# Substitutions in a minibinder against an Oscillospiraceae phosphoesterase

The target is a phosphoesterase from Oscillospiraceae, possibly a single domain of it.

Target sequence: MTPATVAGLAALAGLDMIAICDHNTAGNVRAVQQAASILAPGLLVLPGIELTCAEELHMVCLFPTAEAAEAAGAEIYAALPPIKNREEIFGAQLLMDAEDNETGRLEKLLSNATSISIDDAPAFVAQYGGFCYPAHIDRDSMSVLAALGEVPDYLGFQTVEVAEPEKFFFQGKNAAYTERYHILTCSDAHRPEALLPDASRALHLPECSFEALKATLTTPKT

Starting binder: MEVKAIFRVSTYPDGEREPILTRKKLAEFLEMIENGEVKLKSLEIEPTEDGESARVKFERVRN

Structure prediction before any mutation:
Amino acid sequence: MTPATVAGLAALAGLDMIAICDHNTAGNVRAVQQAASILAPGLLVLPGIELTCAEELHMVCLFPTAEAAEAAGAEIYAALPPIKNREEIFGAQLLMDAEDNETGRLEKLLSNATSISIDDAPAFVAQYGGFCYPAHIDRDSMSVLAALGEVPDYLGFQTVEVAEPEKFFFQGKNAAYTERYHILTCSDAHRPEALLPDASRALHLPECSFEALKATLTTPKT
Amino acid sequence: MEVKAIFRVSTYPDGEREPILTRKKLAEFLEMIENGEVKLKSLEIEPTEDGESARVKFERVRN
Repeated sequence: MTPATVAGLAALAGLDMIAICDHNTAGNVRAVQQAASILAPGLLVLPGIELTCAEELHMVCLFPTAEAAEAAGAEIYAALPPIKNREEIFGAQLLMDAEDNETGRLEKLLSNATSISIDDAPAFVAQYGGFCYPAHIDRDSMSVLAALGEVPDYLGFQTVEVAEPEKFFFQGKNAAYTERYHILTCSDAHRPEALLPDASRALHLPECSFEALKATLTTPKT
Repeated sequence: MEVKAIFRVSTYPDGEREPILTRKKLAEFLEMIENGEVKLKSLEIEPTEDGESARVKFERVRN
């Protein structure tokens, strides 16, 4: 999805908040924010990155500003292996402006594991004023449960994402996660049809802001 | 207050791809897989009718 398309569809859906989380880059975050300033002026566009840790698991990383996300994203991009994209095979990795014009292309194949360990990820993200949480823990690949068999307690996670909560919690299975963690069940939107009102999730926050979200999702549930 | 949110939104496509690759590009792709540079969840290859290319349906390990 292009920056102007994302902003326009989010406006039509009446969304209050979205997070832009491309694999291992923040390169299009600012373009979406700029497009939303015109097309969706009430929309909060959070800067984010979906980090692939060295253990082959995904971490959702959120930042207070595009500048913070871009700085973190530069280190993440440097931590990617020197494997070039093949556009005829994988498609182009476009950098875009707020009007959906191409401004560049990312050379490294983005969907690879970085050298950044999950053990280092919380401190790394916190260095940029951000926070992170394990993505889609219920999936059979690229999740903390698939890679490690558990959510590591020593890293202080207070939130986890569950992709399919009806299946994951079916008949009381995995109920301990709801007692231990804040559970995010927000959609992972890669296509226009995923930006519909029915795909949205209701968050209960003191206000619609990065700092309120961070405080809510990093406060122990107990 | 209630906040209507979608986490996460991606500006890049994901999921299954089905490019038509020349013999040379297919060999390049297979070499990347053999070298461990790309990991796939699924791979299907069907030669085109002219035999000069192949329809390559694949999905990378879940992203």

All structures and binding changes described here are computational predictions, and none has been confirmed by measurement.

## Round 1: p.Phe29Met

Binder Phe29, in the helix, packs against target Ile89 and Phe90. Can methionine take its place?

Result: Predicted affinity is much lower, and no reliable binding pose emerges. This hydrophobic patch may need a rigid aromatic ring.

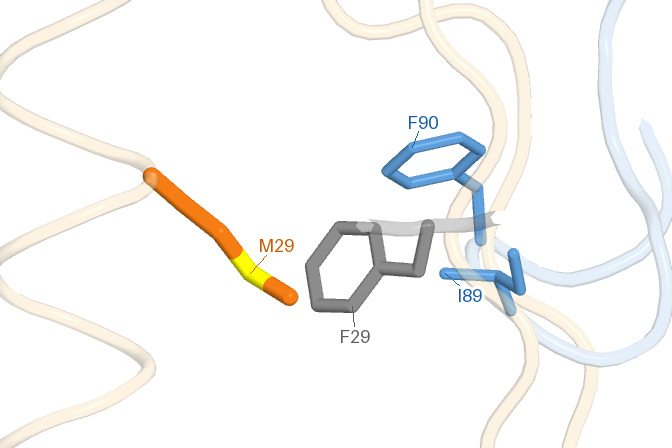
p.Phe29Met overlaid on the earlier pose by target Ile89 and Phe90, with the old side chain gray, the new one orange and target residues blue. Only one of the repeated predictions is pictured each time, with dashes for its possible hydrogen bonds; the text goes by what most predictions agree on, which may be fewer bonds.

## Round 2: p.Phe7Leu and p.Ser10Gly

Binder Phe7, in the first strand, contacts a hydrophobic target pocket including Met17, Ala19, Leu184, Leu203 and Leu213. Loop residue Ser10 hydrogen-bonds to target His190. What happens when both shrink?

Result: The pair is predicted to be neutral and is not kept. Leu7 still reaches target Met17, Ala19 and Leu213, while Gly10 loses His190 but retains a backbone bond to Ala189. The remaining contacts apparently suffice.

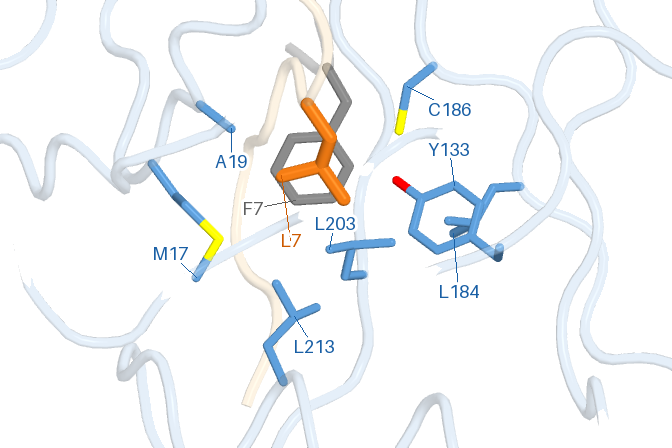
p.Phe7Leu with target Met17, Ala19, Leu203 and Leu213.

## Round 3: p.Ile6Thr

Binder Ile6 packs against target Leu15, Leu195, Ala199 and Ser200, and its backbone pairs with Met17 and Ala19. Does threonine suit this strand position?

Result: The substitution is predicted to be strongly deleterious, and the binder cannot be placed with confidence. A smaller, polar side chain probably fits these nonpolar neighbors poorly.

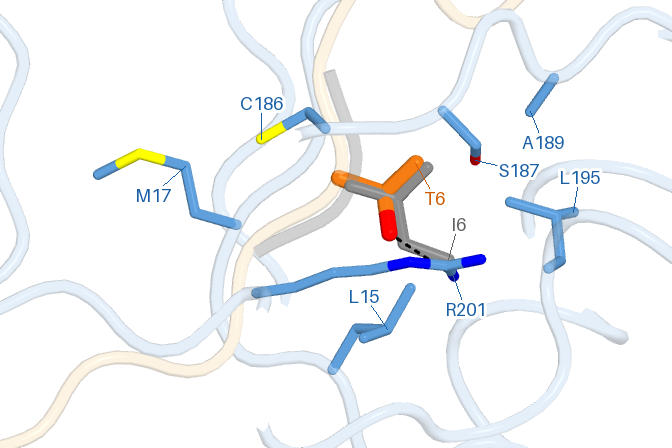
p.Ile6Thr with target Leu15, Met17 and Leu195.

## Round 4: p.Val3Gly and p.Val61Ala

Binder Val3 rests on target Met17, Leu205 and Cys208 and pairs its backbone with Leu203. Loop residue Val61 only grazes target Ser141 and Met142. What does trimming both do?

Result: Together they are predicted to weaken binding. Gly3 makes only glancing contact, binder Met1 loses its backbone bond to target Leu205, and Ala61 gains one to Ser141. A loosened first strand is plausible, though neither substitution is tested alone.

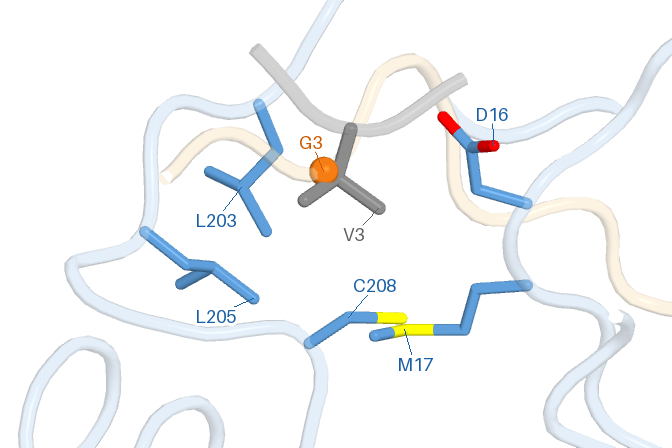
p.Val3Gly with target Met17, Leu205 and Cys208.

## Round 5: p.Tyr12His and p.Phe29Val

Binder Tyr12, in a loop, touches target Asp22, Gln93, Leu94 and Leu110 and hydrogen-bonds to Asn28. Phe29 lies against target Ile89 and Phe90. How do histidine and valine compare?

Result: Predicted affinity is far lower. His12 preserves most of tyrosine's contacts, whereas Val29 loses target Phe90. Round 1 makes position 29 the likelier cause, without clearing His12.

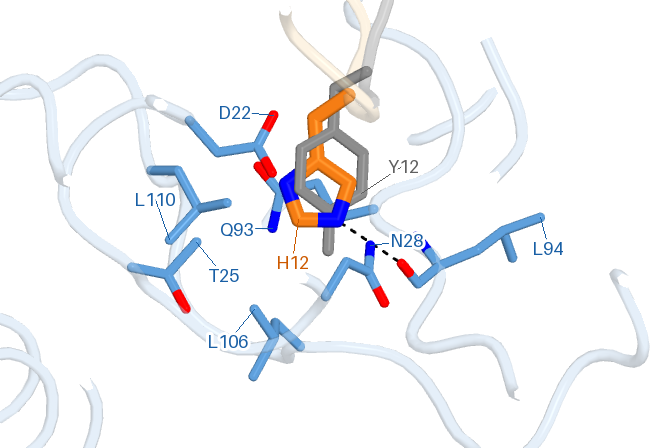
p.Tyr12His with target Asp22, Asn28, Gln93 and Leu110.

## Round 6: p.Glu28Ala and p.Phe58Tyr

Binder Glu28, in the helix, forms a salt bridge with target Arg86. Phe58, in the last strand, contacts target Ile89 and Phe90. What follows from removing the charge and adding a hydroxyl?

Result: The pair is predicted to diminish binding sharply, leaving the pose uncertain. The missing acid, a hydroxyl near nonpolar groups, or both could be responsible.

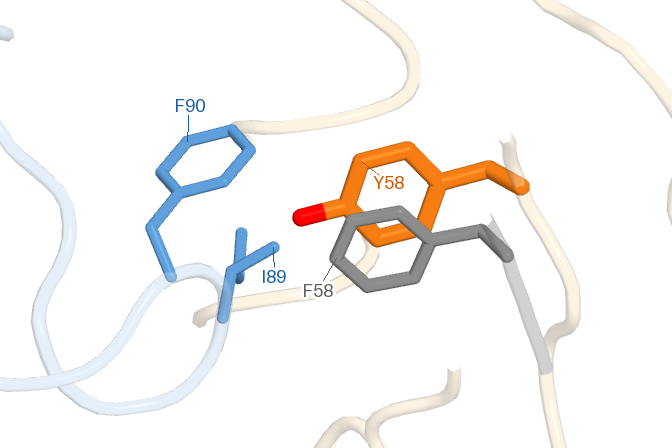
p.Phe58Tyr overlaid on the earlier pose by target Ile89 and Phe90.

## Round 7: p.Glu28Asn

Can neutral asparagine stand in for binder Glu28 opposite target Arg86?

Result: Predicted affinity is lower. Asn28 finds no lasting target partner, suggesting that the salt bridge matters, which also fits round 6.

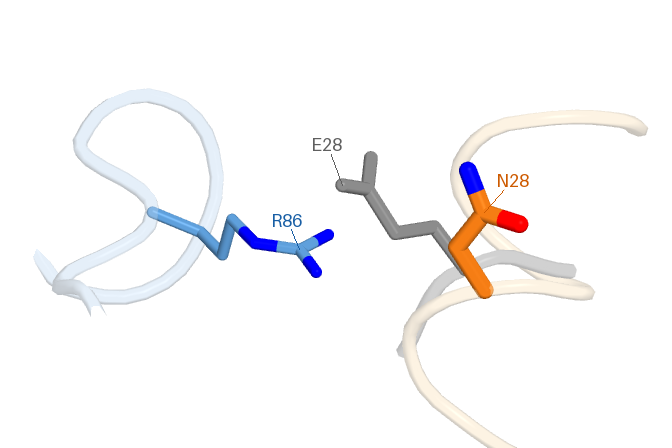
p.Glu28Asn with target Arg86.

## Round 8: p.Arg62Asn

Binder Arg62, near the C terminus, forms a salt bridge with target Asp188 and a backbone hydrogen bond to Ser141. What does asparagine do here?

Result: It is predicted to strengthen binding and joins the best design so far. Asn62 gives up the salt bridge, but hydrogen-bonds to the backbone of target Ser111 and nestles against Ser111 and Met142. A compact amide seems to fit better than a long cation.

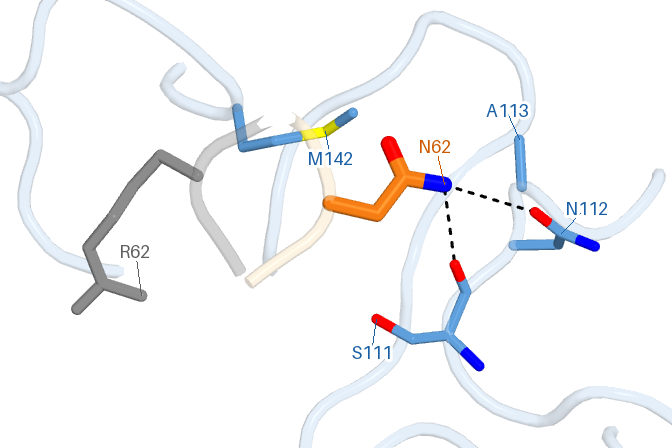
p.Arg62Asn with target Ser111 and Met142, the old binder overlaid on the new pose.

## Round 9: p.Arg8Gly and p.Tyr12Met

Binder Arg8, in the loop after the first strand, forms salt bridges with target Glu50, Glu161 and Asp188, but sits near Arg139. Tyr12 touches target Asp22, Gln93, Leu94 and Leu110. How do glycine and methionine fare?

Result: The pair is predicted to boost binding, and both are carried forward. Gly8 makes a backbone bond to target Ala19, Met12 keeps tyrosine's packing partners and adds Thr25, and binder Pro13 settles onto target Gly91, Ala92 and Gln93. Relief from repulsion or a better-seated loop may outweigh the lost salt bridges, but the credit cannot be divided.

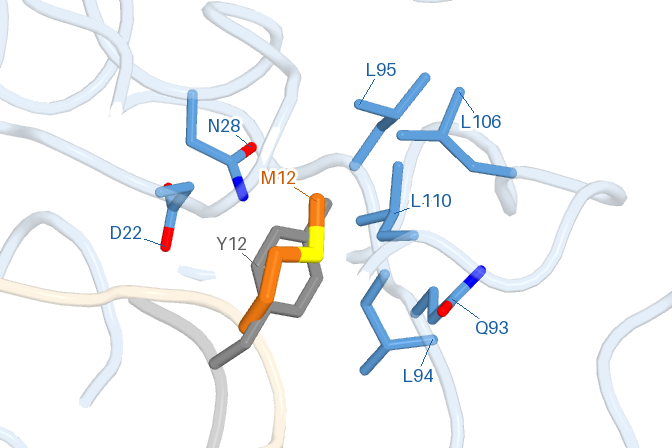
p.Tyr12Met with target Asp22, Gln93, Leu94 and Leu110.

## Round 10: p.Met12Asp and p.Asn62Arg

Binder Met12 packs on target residues including Gln93, Leu94 and Leu110, while Asn62 contacts Ser111 and Met142. What if both become charged?

Result: Predicted affinity is lower. Asp12 hydrogen-bonds to target His23 but loses the leucines and lies near negative Asp22. Arg62 regains target Asp188 but approaches positive Arg139. Both may suffer repulsion, although undoing round 8 could alone explain the decline.

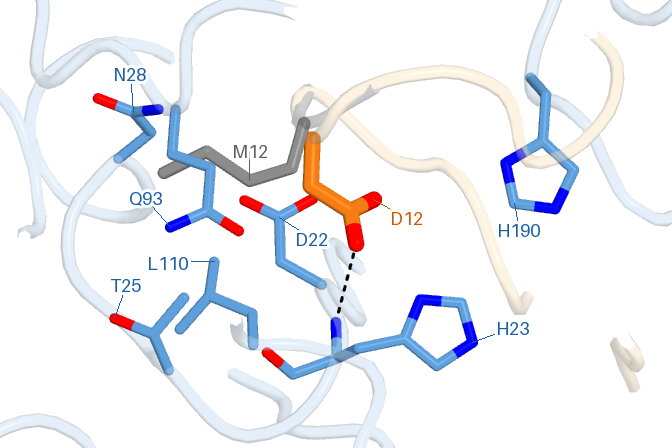
p.Met12Asp with target Asp22, His23 and Leu110.

## Round 11: p.Met32Asp

Binder Met32, in the helix, leans on target Arg86 and Phe90. How does an acid do here?

Result: It is predicted to be deleterious. Asp32 forms a salt bridge with target Arg86 but loses Phe90, so nonpolar packing appears more valuable here than another charge pair.

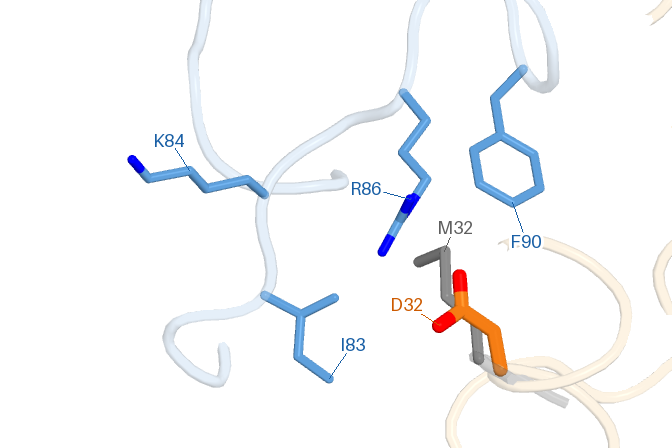
p.Met32Asp with target Arg86 and Phe90.

## Round 12: p.Leu21Trp

Binder Leu21, in the second strand, touches target Glu88 and Ile89. What is the effect of tryptophan?

Result: It is predicted to weaken binding greatly. Trp21 keeps only target Ile89, and binder Glu28 loses its salt bridge to target Arg86. The bulky ring may shift the neighboring interface.

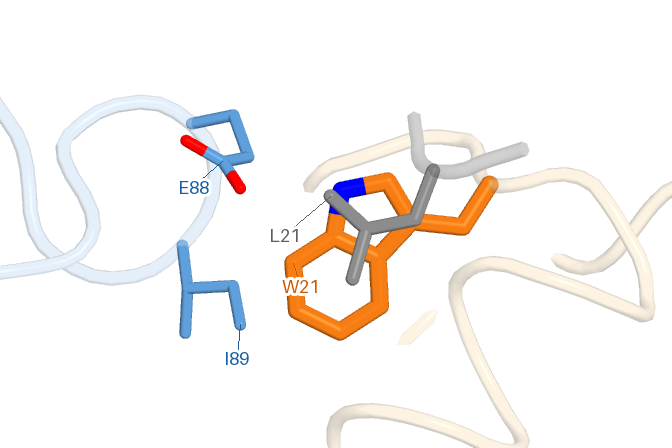
p.Leu21Trp with target Glu88 and Ile89.

## Round 13: p.Arg60Gln

Binder Arg60, in the last strand, packs against target Phe90, Leu109 and Ser111 and hydrogen-bonds to Asn112 and the Ser111 backbone. How does glutamine compare?

Result: This substitution is predicted to be beneficial and enters the best design so far. Gln60 retains target Phe90 and hydrogen-bonds to Ser111. Binder Asp14 gains a salt bridge to target Arg191, and binder Glu37 a backbone bond to target Asn112. A shorter, neutral side chain may let its surroundings settle.

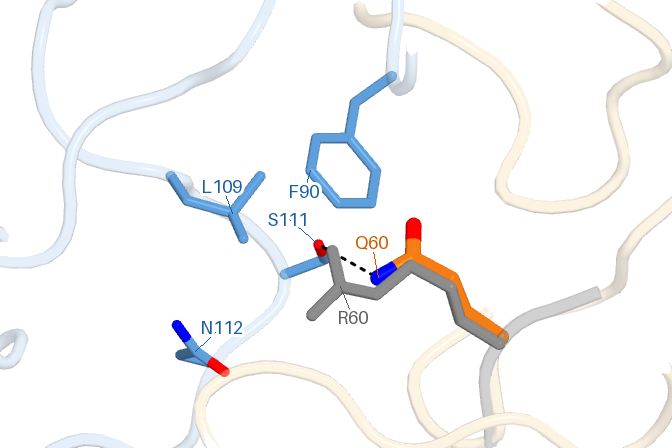
p.Arg60Gln with target Phe90, Ser111 and Asn112.

## Round 14: p.Leu21Phe

Can phenylalanine replace binder Leu21 against target Glu88 and Ile89?

Result: Predicted affinity is again much lower. Like tryptophan, Phe21 loses target Glu88, and binder Arg17 also loses its bond to the backbone of target Phe90. Aromatic rings seem to be the wrong shape here.

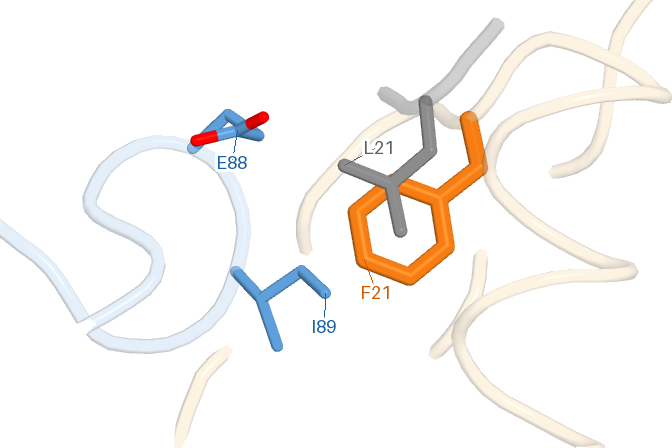
p.Leu21Phe with target Glu88 and Ile89.

## Round 15: p.Ala5Ser

Binder Ala5 touches target Met17 and Leu203 and pairs its backbone with Arg201. What does a hydroxyl change?

Result: Predicted affinity is about the same, so Ala5 stays. Ser5 keeps target Met17 and hydrogen-bonds to the Arg201 backbone, but loses Leu203. Its small size probably makes it tolerable.

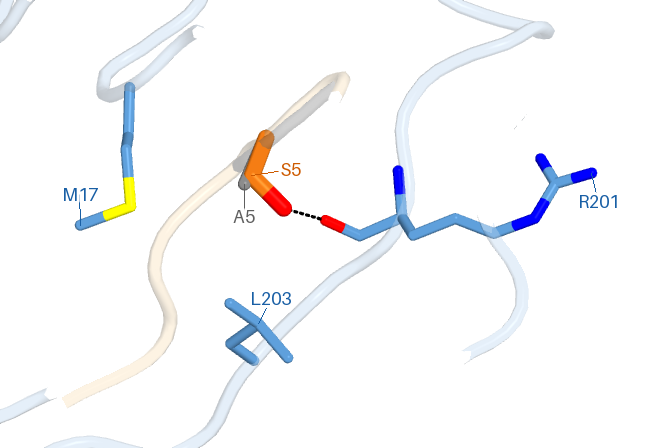
p.Ala5Ser with target Met17, Arg201 and Leu203.

## Round 16: p.Thr11Met

Binder Thr11, in a loop, hydrogen-bonds to target Asp22 and Asn28. What happens with nonpolar methionine?

Result: The substitution is predicted to be neutral and is set aside. Met11 trades the side-chain hydrogen bonds for packing on target residues including Pro3, Val6, Ile20 and Val32, while binder Ala5 and Ile6 lose some contacts. Gains and losses may cancel.

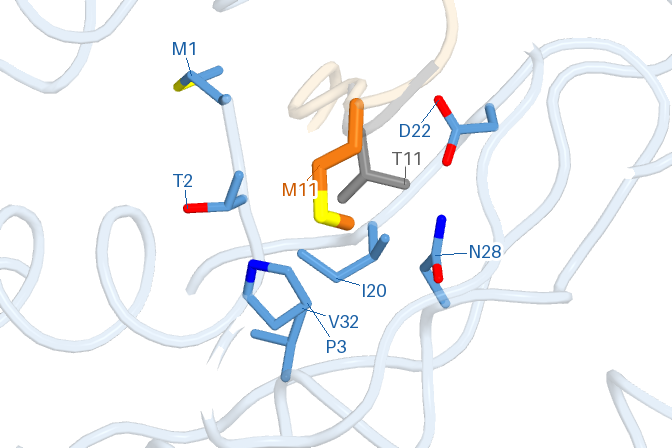
p.Thr11Met with target Pro3, Ile20, Asn28 and Val32.

## Round 17: p.Thr11Ile

Does branched isoleucine behave differently in place of binder Thr11, beside target Asp22 and Asn28?

Result: Predicted affinity is essentially unchanged, and Thr11 remains. Ile11 makes a similar trade, reaching target Pro3, Val6 and Val32. Like Met11, it preserves the backbone bond to Asp22, which may explain the tolerance.

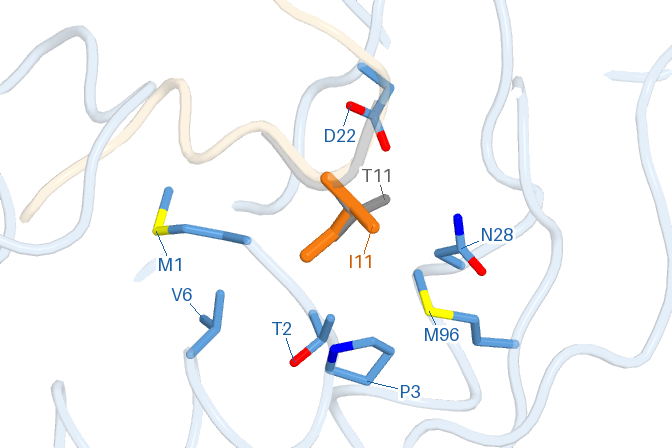
p.Thr11Ile with target Pro3, Val6, Asp22 and Asn28.

## Round 18: p.Val3Leu

Binder Val3 contacts target Met17, Leu205 and Cys208. What does the longer leucine do?

Result: It is predicted to be neutral and is not adopted. Leu3 swaps target Met17 for Asp16, keeping Leu205, Cys208 and the backbone pairing with Leu203. Either aliphatic residue appears adequate.

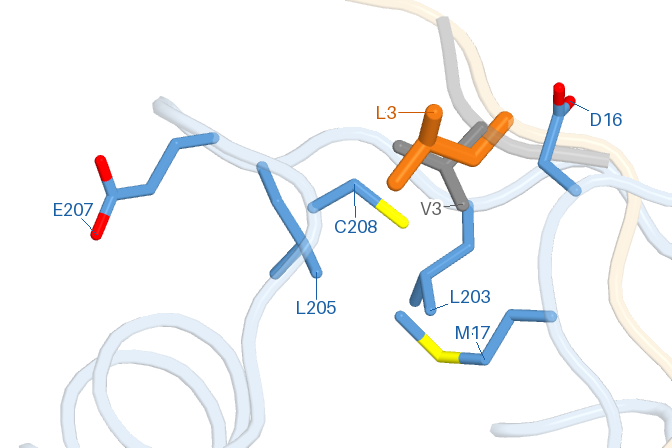
p.Val3Leu with target Asp16, Leu205 and Cys208.

## The final design

The best design overall comes from round 13 and carries p.Arg8Gly, p.Tyr12Met, p.Arg60Gln and p.Arg62Asn. Its interface is confidently modelled, and its predicted affinity is far higher than the starting binder's.

Final binder: MEVKAIFGVSTMPDGEREPILTRKKLAEFLEMIENGEVKLKSLEIEPTEDGESARVKFEQVNN

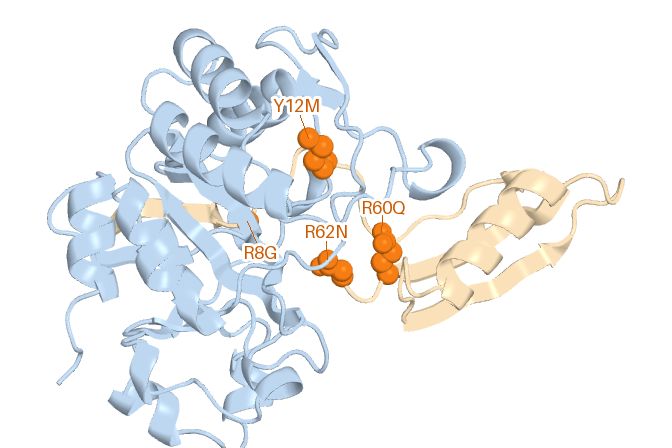
The final complex, with the target pale blue, the binder pale orange and side chains that differ from the start as orange spheres.

## What this target wants from a binder

The predictions favor a first strand that pairs with the target backbone around Met17, Ala19 and Leu203, with isoleucine at binder position 6 and valine or leucine at 3. Binder positions 5 and 11, and 7 and 10 when changed together, tolerate the alternatives tried.

Around target Ile89 and Phe90, they favor binder Leu21, Phe29 and Met32, with Glu28 facing target Arg86. Binder Phe58 also packs here, though it is never changed alone. Near target Ser111, neutral amides at binder positions 60 and 62 outperform arginine, and binder Gly8 and Met12 are favored as a pair.

The predictions argue against aromatics at binder position 21, threonine at 6, removing the ring at 29 or the acid at 28, and aspartate at 32. Salt bridges need judging individually, since every predicted improvement here removes a binder arginine.